Engineer: The target is a DM13 domain-containing protein from Flavobacteriaceae, and the sequence may be one domain of it.
Target sequence: MKNALKFIVILTTVLFVGCSSDDSTTENDDAVFNSLQANPAPEPRNCESTSPLVGQSSELRFSAIYGISGTVTIVSDCEIEISDFFYNGQGPNISVYAGIDGDFEGGVNMSEPIQGRVFQGETLNLFLPEGASFNDFNSISIWCFEFDVDFSSAFFE
The binder is a 66-residue minibinder built from three helices.
Starting binder: NFFEEAKAYKIALMDEMLKKIDKDDPRYQKTLRLKAYFEEQFKKNPSEESIILLIEFVSEAIKKLA

Folding the sequences together gives this model.
């Protein structure tokens, strides 16, 4: 572990009062903070259901800062459903990743980038890339793939 | 005002990191991009709530890059 740099840490209680009133902000091309391009979302496909994880549900760890909650269900060896998904759209280059034991840096992408979009209880149906399986993967993250930051995660056993 | 000082501190921290990271290390380019992202978003996001969230995100990202 690298030694801590000497810096003044301001303990800030996040006073999060989201005002989602109609704002006439310019339609954003997100070119600057979306300059990195994620892999495209894997195509839908049918998979077998051999993994013992199939049928399990796990909640995304609540994130007050990013407004994240939702229930992840393993639907098949390659598919998840995220139901009641909430996300406030903050952060650069965010997508859904699958990992092994919470290692998302070594993980695989499951979605289009979702930053800049507000989710208010939507359902997502997402797929592992070809060759990947929930016989190997057991963790799901709302993941910043540019800076390797886990915004929220769910684990399956 | 205080947010400008916090911005300057985070920028200085990233500049010090850039002096230590080998330019061939993938973390070098990532740190450059984080600094650029921070500067751009700080300029675009005038609300105090947005700046607080931005600073917290950048702090988390710095921890991963250090």
């Amino acid at each position: 572990m690298k030694n801590a740099l000497k810096f003044i840490v301001i303990l800030t209680t996040v006073l999060f009062v989201g005002c989602s009133s109609d704002d006439s902000t310019t339609e954003n091309d997100d070119a600057v903070f979306n300059s990195l391009q994620a892999n495209p979302a894997p195509e839908p496909r049918n998979c077998e259901s051999t993994s013992p994880l199939v049928g399990q549900s796990s909640e995304l760890r609540f994130s007050a800062i990013y407004g994240i909650s939702g229930t992840v269900t393993i639907v098949s060896d390659c598919e998840i459903e995220i139901s009641d998904f909430f996300y406030n759209g903050q952060g650069p280059n965010i997508s859904v990743y699958a990992g092994i034991d919470g290692d998302f840096e070594g993980g695989v992408n499951m979605s289009e980038p979702i930053q800049g979009r507000v989710f208010q209880g939507e359902t997502l149906n997402l797929f592992l890339p070809e060759g990947a399986s929930f016989n190997d993967f057991n963790s799901i993250s709302i993941w910043c793939f540019e800076f390797d930051v886990d915004f929220s995660s769910a684990f399956f056993e | 005002n205080f947010f400008e000082e916090a911005k300057a501190y985070k920028i200085a921290l990233m500049d010090e990191m850039l002096k230590k990271i080998d330019k061939d290390d993938p973390r070098y380019q990532k740190t450059l991009r984080l600094k650029a992202y921070f500067e751009e978003q700080f300029k675009k996001n005038p609300s105090e709530e947005s700046i607080i969230l931005l600073i917290e995100f950048v702090s988390e990202a710095i921890k991963k890059l250090a």
Where on the target does it sit?

Analyst: On a largely greasy surface with charged edges. Strand residues C144, V149 and F151 join loop residues F33, I65, Y66, P92 and F147, while D29, E105, E146 and D148 supply negative charge. The binder uses helices 2 and 3. Everything here is computed: a structure prediction model supplies the poses, and its interface score is the basis for judging each change, so nothing is measured.

Engineer: The first candidate combines K30→T, R33→K and E60→R. On helix 2, R33 lies against target F147 and K30 grazes E146, F147 and D148. On helix 3, E60 lightly meets V149. How does it fare?

Analyst: It ranks lower, so the template stays. The model gives no dependable interface for it. One possible factor is that threonine gives up a positive charge near acidic E146 and D148.

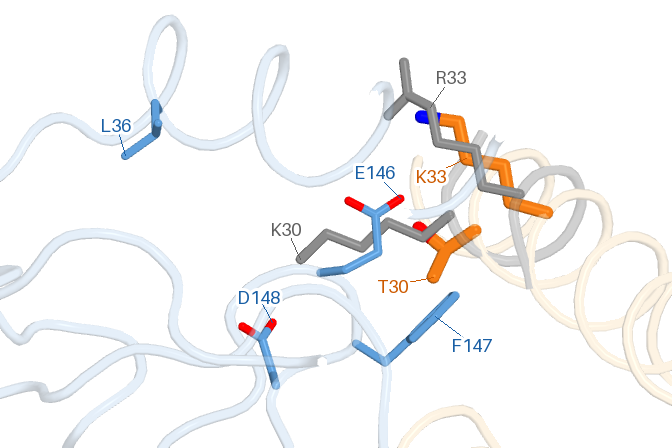
Close-up of K30→T and R33→K, with old side chains gray, new ones orange and target residues L36, E146, F147 and D148 blue. Only one of the repeated predictions is pictured each time, with dashes for its possible hydrogen bonds; a bond that most other predictions lack is treated as absent in the text.

Engineer: Now Y37→W plus Q41→M, both on helix 2. Y37 nestles against target F33 and P92, and Q41 just reaches F33. What happens?

Analyst: The pair is predicted to be damaging, and the template is kept. No trustworthy contacts emerge. Tryptophan is larger than tyrosine and may be too bulky here.

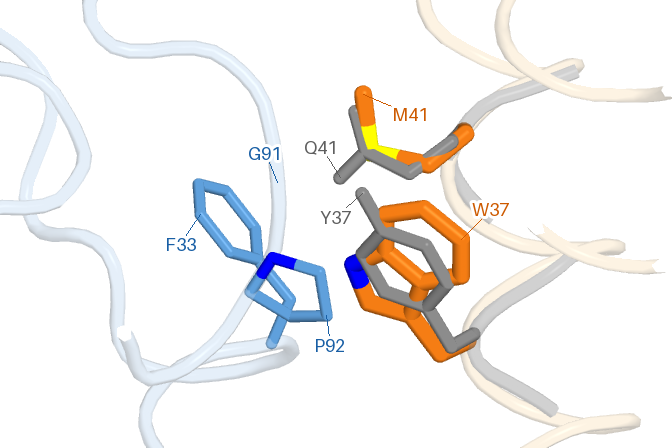
Close-up of Y37→W and Q41→M laid onto the earlier pose, with target residues F33, G91 and P92.

Engineer: Next, Y9→E, R33→A and K64→R. Y9, on helix 1, has no steady target contact. R33 covers target F147, while K64, near the end of helix 3, pairs with E105 and rests on D148.

Analyst: Predicted binding is reduced, and the template is unchanged. The new interface is too uncertain to read. Alanine lacks arginine's long, charged side chain, which may matter beside F147; K64→R at least keeps its positive charge.

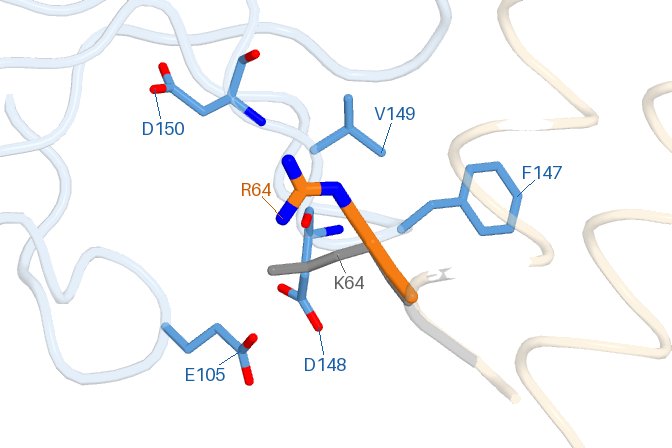
Close-up of K64→R laid onto the earlier pose, with target residues E105, F147, D148, V149 and D150.

Engineer: Then L34→F, K44→I and I52→Q. L34 sits on helix 2 against target F147; K44 and I52 make no steady contact. Does this help?

Analyst: It falls far behind in the prediction, and the template stands. Again no reliable pose results. Phenylalanine is bulkier than leucine and may fit poorly against F147, but the three replacements cannot be separated.

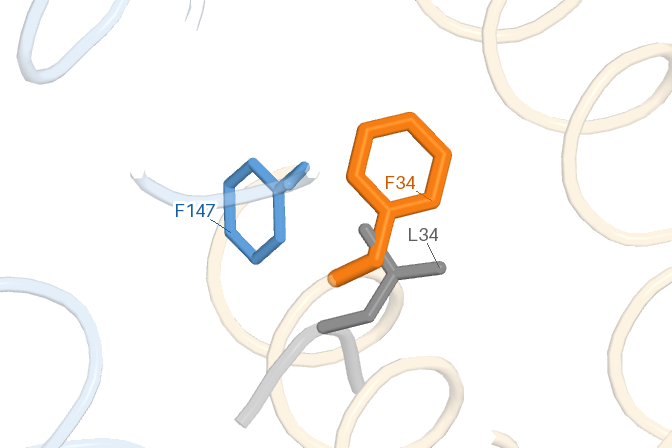
Close-up of L34→F, with target residue F147.

Engineer: A helix 3 candidate follows: E60→D plus A61→S. E60 skims target V149, and A61 fits against F147.

Analyst: It is predicted to be deleterious, so the template remains. The contacts cannot be read with confidence. Serine may be less suited than alanine to greasy F147 because it is more polar.

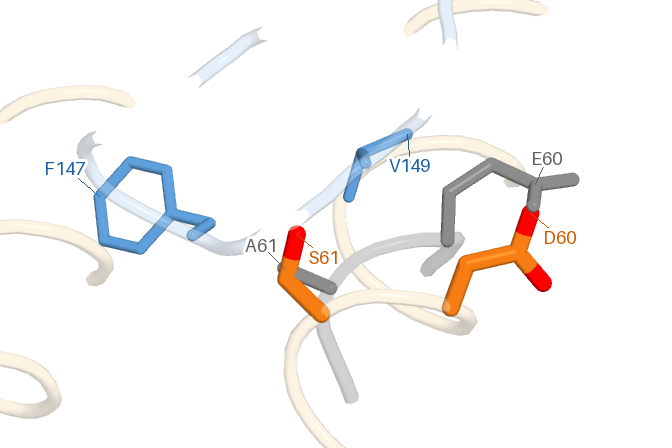
Close-up of E60→D and A61→S, with target residues F147 and V149.

Engineer: What about F3→A, D15→N and L53→T? F3 and D15, on helix 1, touch nothing steadily. L53, on helix 3, leans on target I65.

Analyst: This candidate ranks higher and becomes the template. T53 hydrogen-bonds to the backbone of I65 and also meets Y66 and Q90. Threonine's mix of polar and greasy character may suit that spot, though no variant isolates it from the other two.

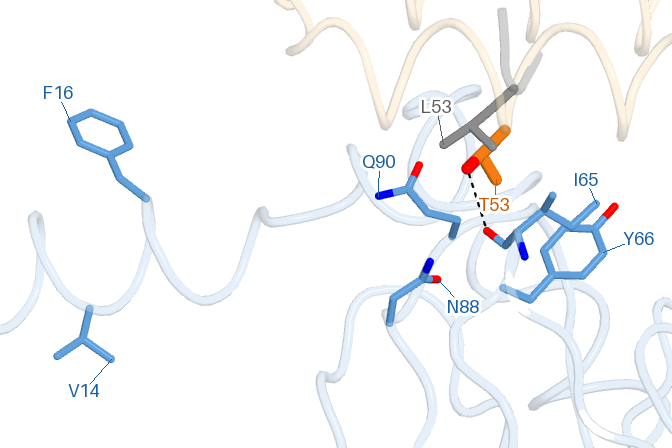
Close-up of L53→T, with target residues V14, F16, I65, Y66, N88 and Q90.

Engineer: On that template, try K30→E, F57→N and L65→V. K30 now hydrogen-bonds to the backbone of target E146. F57, on helix 3, fills a pocket of P92, C144, F147, V149 and F151, and L65 brushes F147.

Analyst: Predicted binding is strongly reduced, and the template holds. No firm interface is modelled. Asparagine is polar and has no aromatic ring, a likely poor match for that greasy pocket.

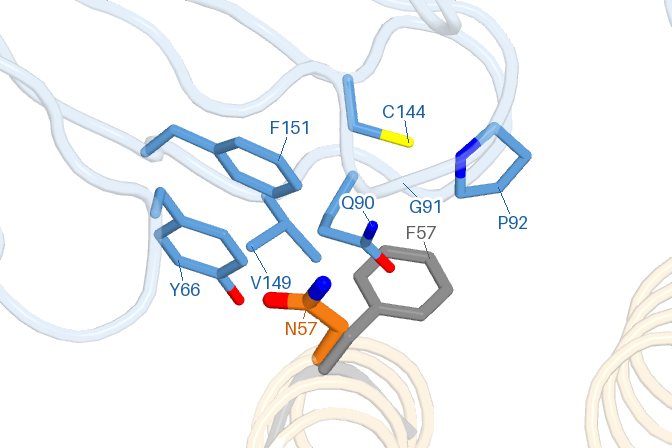
Close-up of F57→N laid onto the earlier pose, with target residues Y66, Q90, G91, P92, C144, V149 and F151.

Engineer: A milder swap there: F57→L, with L34→V and E40→N. F57 has the same pocket contacts, L34 rests on target F147, and E40 makes no steady contact.

Analyst: It still ranks far lower, leaving the template in place. L57 loses C144 but keeps the other four neighbors; V34 still meets F147, N40 grazes D29, and Y37 shifts onto F147. Losing the aromatic ring may hurt, even with a greasy replacement.

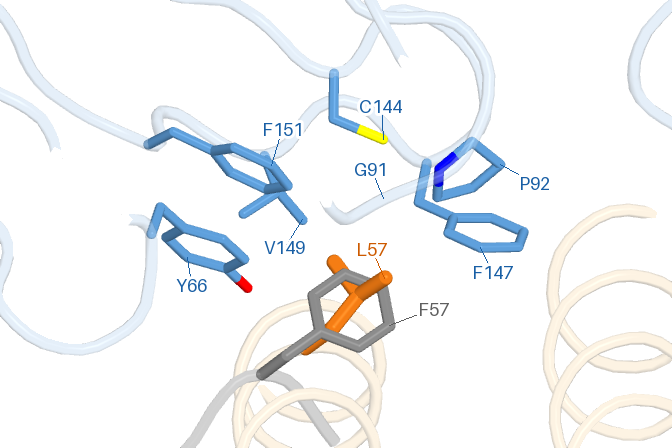
Close-up of F57→L, with target residues Y66, G91, P92, C144, F147, V149 and F151.

Engineer: Now two loop positions, I21→Y and N45→K. Neither old residue has a steady target contact.

Analyst: The pair comes out far ahead in the prediction and becomes the template. Neither new side chain touches the target steadily. The pose shifts, and F57 gains Y66, but the contacts do not explain so large a gain.

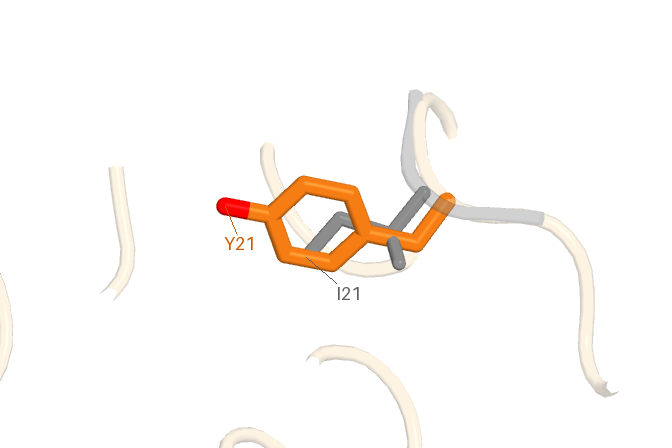
Close-up of I21→Y, with the old binder laid onto the new pose and no target residue close enough to draw.

Engineer: From there, R33→A, L34→F and E60→K. R33 now forms a salt bridge with target E146, L34 covers F147, and E60 rests on V149.

Analyst: The set is predicted to be highly damaging, and the template is retained. It yields no dependable pose. Alanine cannot form the salt bridge to E146, a plausible part of the loss.

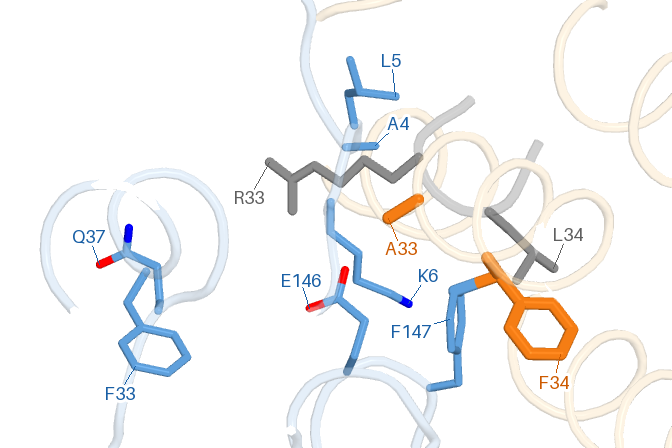
Close-up of R33→A and L34→F, with target residues A4, L5, K6, F33, Q37, E146 and F147.

Engineer: How about E39→L on helix 2 with I55→F on helix 3? Neither position steadily contacts the target.

Analyst: The change is predicted to be neutral, so the template is not replaced. The new residues stay clear of the target too, which fits the small effect. A shift in pose brings E40 against target F33.

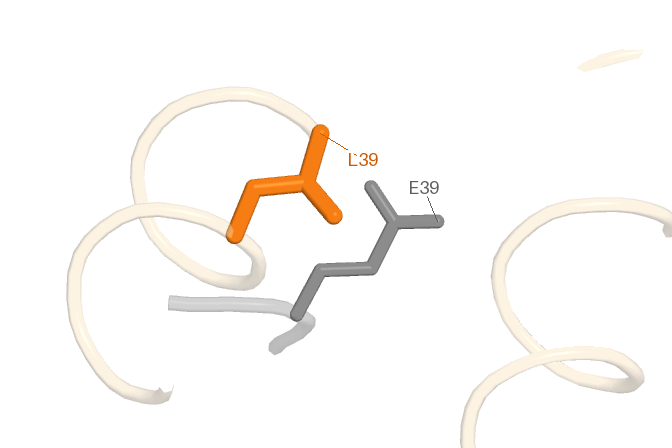
Close-up of E39→L, with no target residue close enough to draw.

Engineer: Next come K44→E and T53→L. K44, on helix 2, pairs with target D29; T53 bonds to the backbone of I65 and touches I65, Y66 and Q90.

Analyst: It ranks far lower, and the template survives. E44 loses D29, and L53 keeps only I65. E56 also leaves I65, and F57 leaves Y66. Putting a negative charge near D29 is probably unfavorable, but the leucine may contribute as well.

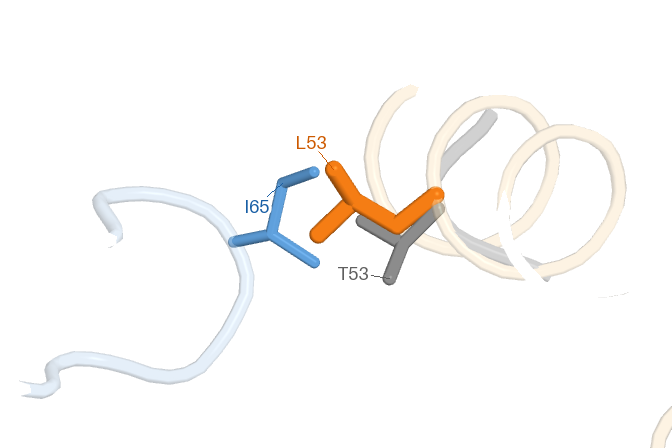
Close-up of T53→L, with the old binder laid onto the new pose and target residue I65.

Engineer: Another combination: L34→M, K44→L and F57→L. L34 meets target F147, K44 pairs with D29, and F57 touches Y66, P92, C144, F147, V149 and F151.

Analyst: Predicted binding drops sharply, so the template carries on. M34 keeps F147, but L44 loses D29 and L57 loses Y66 and C144. The hydrogen bonds of K30 and T53 disappear as well. Uncharged leucine cannot replace lysine's salt bridge, one likely cost among several.

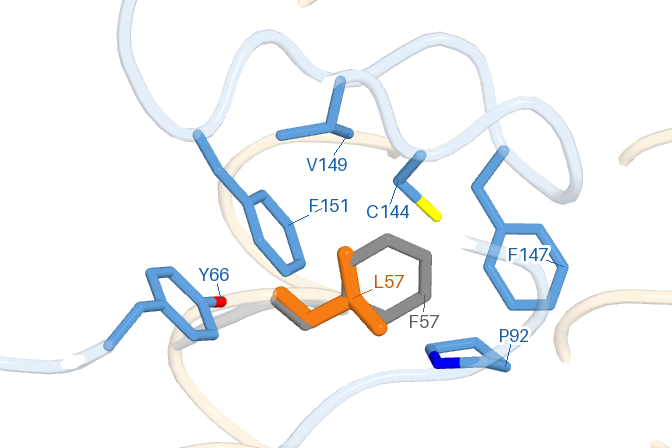
Close-up of F57→L, with the old binder laid onto the new pose and target residues Y66, P92, C144, F147, V149 and F151.

Engineer: Consider Q29→E, E39→L and E56→V. Q29 and E39 have no steady contact, while E56, on helix 3, lies along target I65.

Analyst: This one is predicted to be beneficial and becomes the template. V56 stays on I65, and L39 lightly reaches N28 and A31. After a pose shift, R33 bonds to the backbone of N34 and E40 to that of F33. Greasy valine probably suits I65 better than charged glutamate, though the credit remains shared.

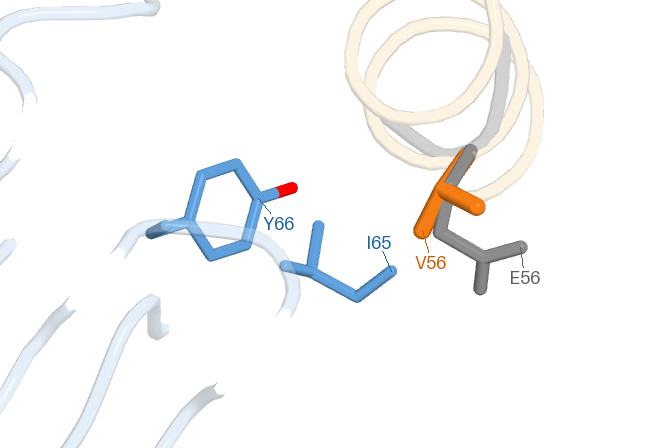
Close-up of E56→V, with the old binder laid onto the new pose and target residues I65 and Y66.

Engineer: Then R33→L, T53→L and A61→S. R33 touches target F33 and E146, with a salt bridge to E146 and a bond to the backbone of N34. T53 holds I65, Y66 and Q90, and A61 meets F147.

Analyst: It trails far behind in the prediction, and the template stays. L33 reaches F33, L36 and F147, L53 keeps only I65, and S61 still meets F147. K30 picks up a salt bridge with E146, but E40 and K43 lose backbone bonds. Leucine at 33 has no charge to offer E146, a probable weakness.

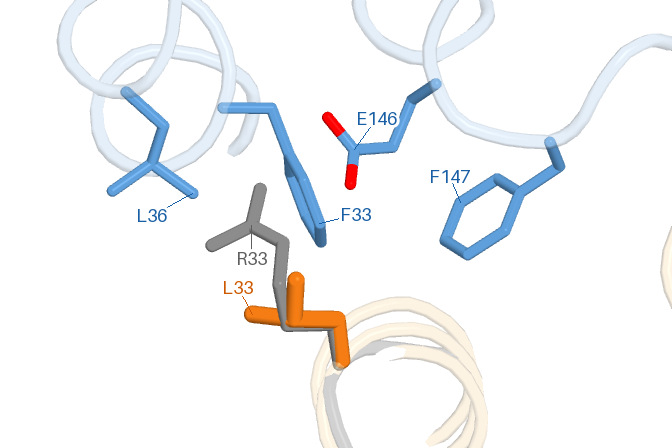
Close-up of R33→L, with the old binder laid onto the new pose and target residues F33, L36, E146 and F147.

Engineer: Now E5→Y on helix 1 and A36→P within helix 2. E5 makes no steady contact; A36 skims target V32 and F33.

Analyst: The candidate comes out behind, so the template is kept. Y5 finds no steady contact, and P36 only grazes F33. K30 and R33 lose backbone bonds, and Y37 leaves G91. Proline tends to disrupt helices, which may disturb its neighbors.

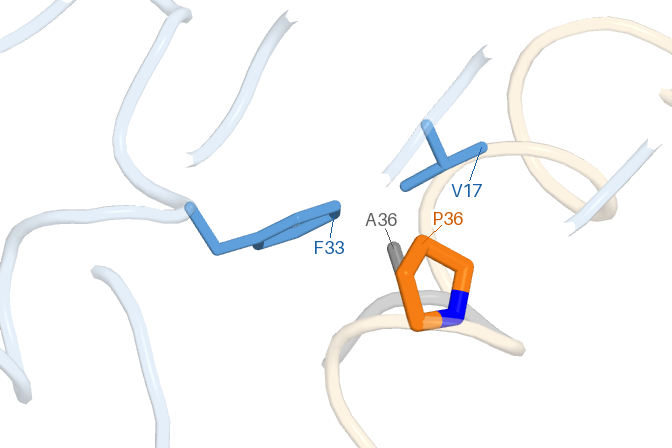
Close-up of A36→P, with the old binder laid onto the new pose and target residues V17 and F33.

Engineer: On helix 3, S50→T, E60→Q and A61→Y. S50 lightly meets target Q90, E60 rests on V149, and A61 on F147.

Analyst: Despite new contacts, it is predicted to be strongly deleterious, and the template remains. T50 bonds to Q90, Q60 bonds to Y66, and Y61 still covers F147. Yet K30 loses its backbone bond, Y37 leaves G91, and K43 leaves D29. Tyrosine is much larger than alanine and may crowd the interface.

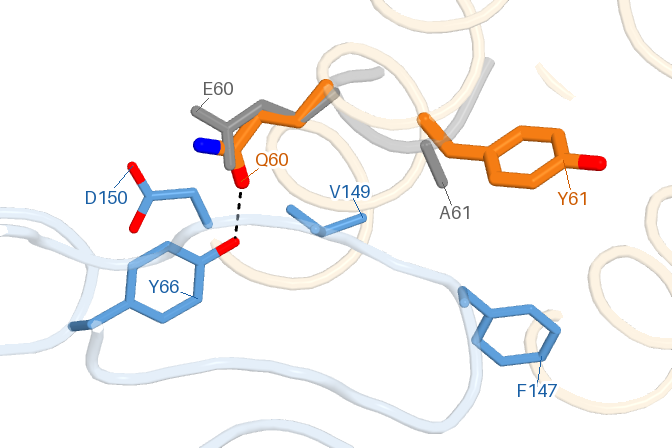
Close-up of E60→Q and A61→Y, with the old binder laid onto the new pose and target residues Y66, F147, V149 and D150.

Engineer: Try R33→Y with V56→M. R33 has the same bonds to target E146 and N34, and V56 lies on I65.

Analyst: It ranks lower, leaving the template as it was. Y33 touches F33, E146 and F147 but loses the salt bridge, and M56 keeps I65. K30 now pairs with E146, while E40 and K43 lose backbone bonds. Arginine's positive charge is the likelier fit beside E146.

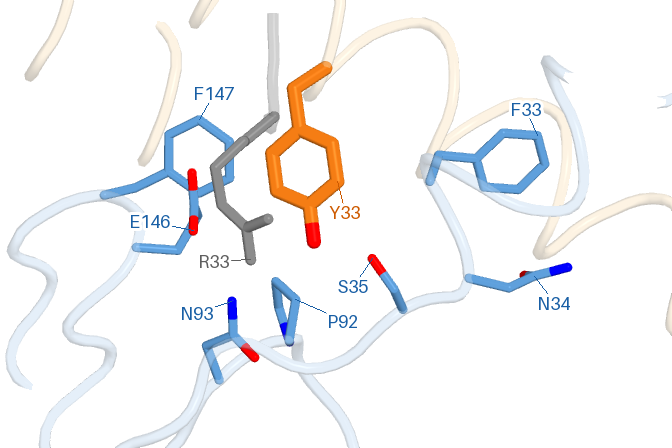
Close-up of R33→Y, with target residues F33, N34, S35, P92, N93, E146 and F147.

Engineer: And Y37→W, L39→H and F57→W? Y37 meets target F33, G91 and P92 and bonds to the backbone of G91. L39 grazes N28 and A31, and F57 fills its six-residue pocket.

Analyst: Predicted binding is greatly reduced, and the template stands. The binder settles into a different pose: W37 reaches Y66, P92 and F147, H39 has no steady contact, and W57 touches I65, Y66, V149 and F151. The larger tryptophans may not fit the original arrangement.

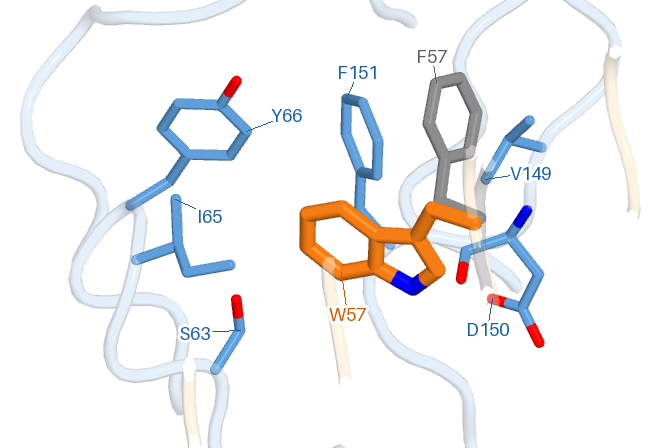
Close-up of F57→W, with the old binder laid onto the new pose and target residues S63, I65, Y66, V149, D150 and F151.

Engineer: Which design is best overall?

Analyst: The template formed with Q29→E, E39→L and E56→V, which also carries F3→A, D15→N, L53→T, I21→Y and N45→K. It ranks far above the starting design, with a confidently predicted interface, but whether it really binds is unknown.
Final binder: NFAEEAKAYKIALMNEMLKKYDKDDPRYEKTLRLKAYFLEQFKKKPSEESIITLIVFVSEAIKKLA

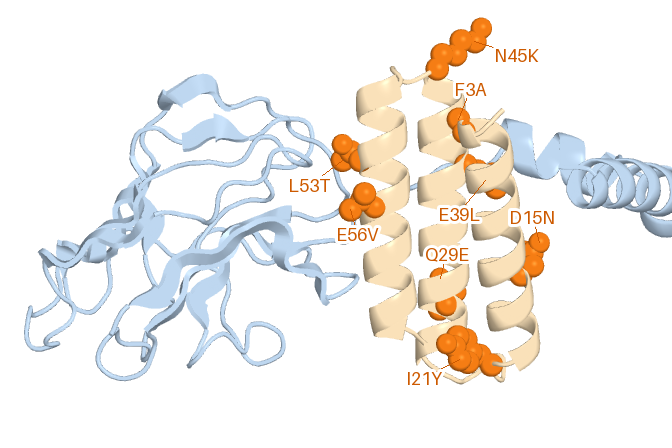
The whole final complex, with the target pale blue, the binder pale orange and side chains that differ from the start shown as orange spheres.

Engineer: What does this target want from a binder?

Analyst: The predictions favor a greasy core on helices 2 and 3, ringed by well-placed charge. At 57, keep phenylalanine for the pocket around P92, C144, F147, V149 and F151; asparagine, leucine and tryptophan all appear in candidates that fall far behind. Keep leucine at 34 and small alanine at 61 against F147, and tyrosine at 37 near F33 and P92.

At the I65 edge, threonine at 53 and valine at 56 are favored. Around the rim, arginine at 33 and lysine at 30 suit E146, lysine at 43 suits the N28 to A31 stretch, and lysine at 64 suits E105 and D148. Position 43 is never varied, so its case rests on contacts alone. Glutamate at 60 is also best left, since none of its four replacements comes with a gain.

Avoid polar or oversized side chains in the core, lost or reversed positive charge near the acidic residues, and proline inside helix 2. These lessons are tentative: every candidate combines replacements, so no single effect is isolated, and the large gain with I21→Y and N45→K remains unexplained by contacts.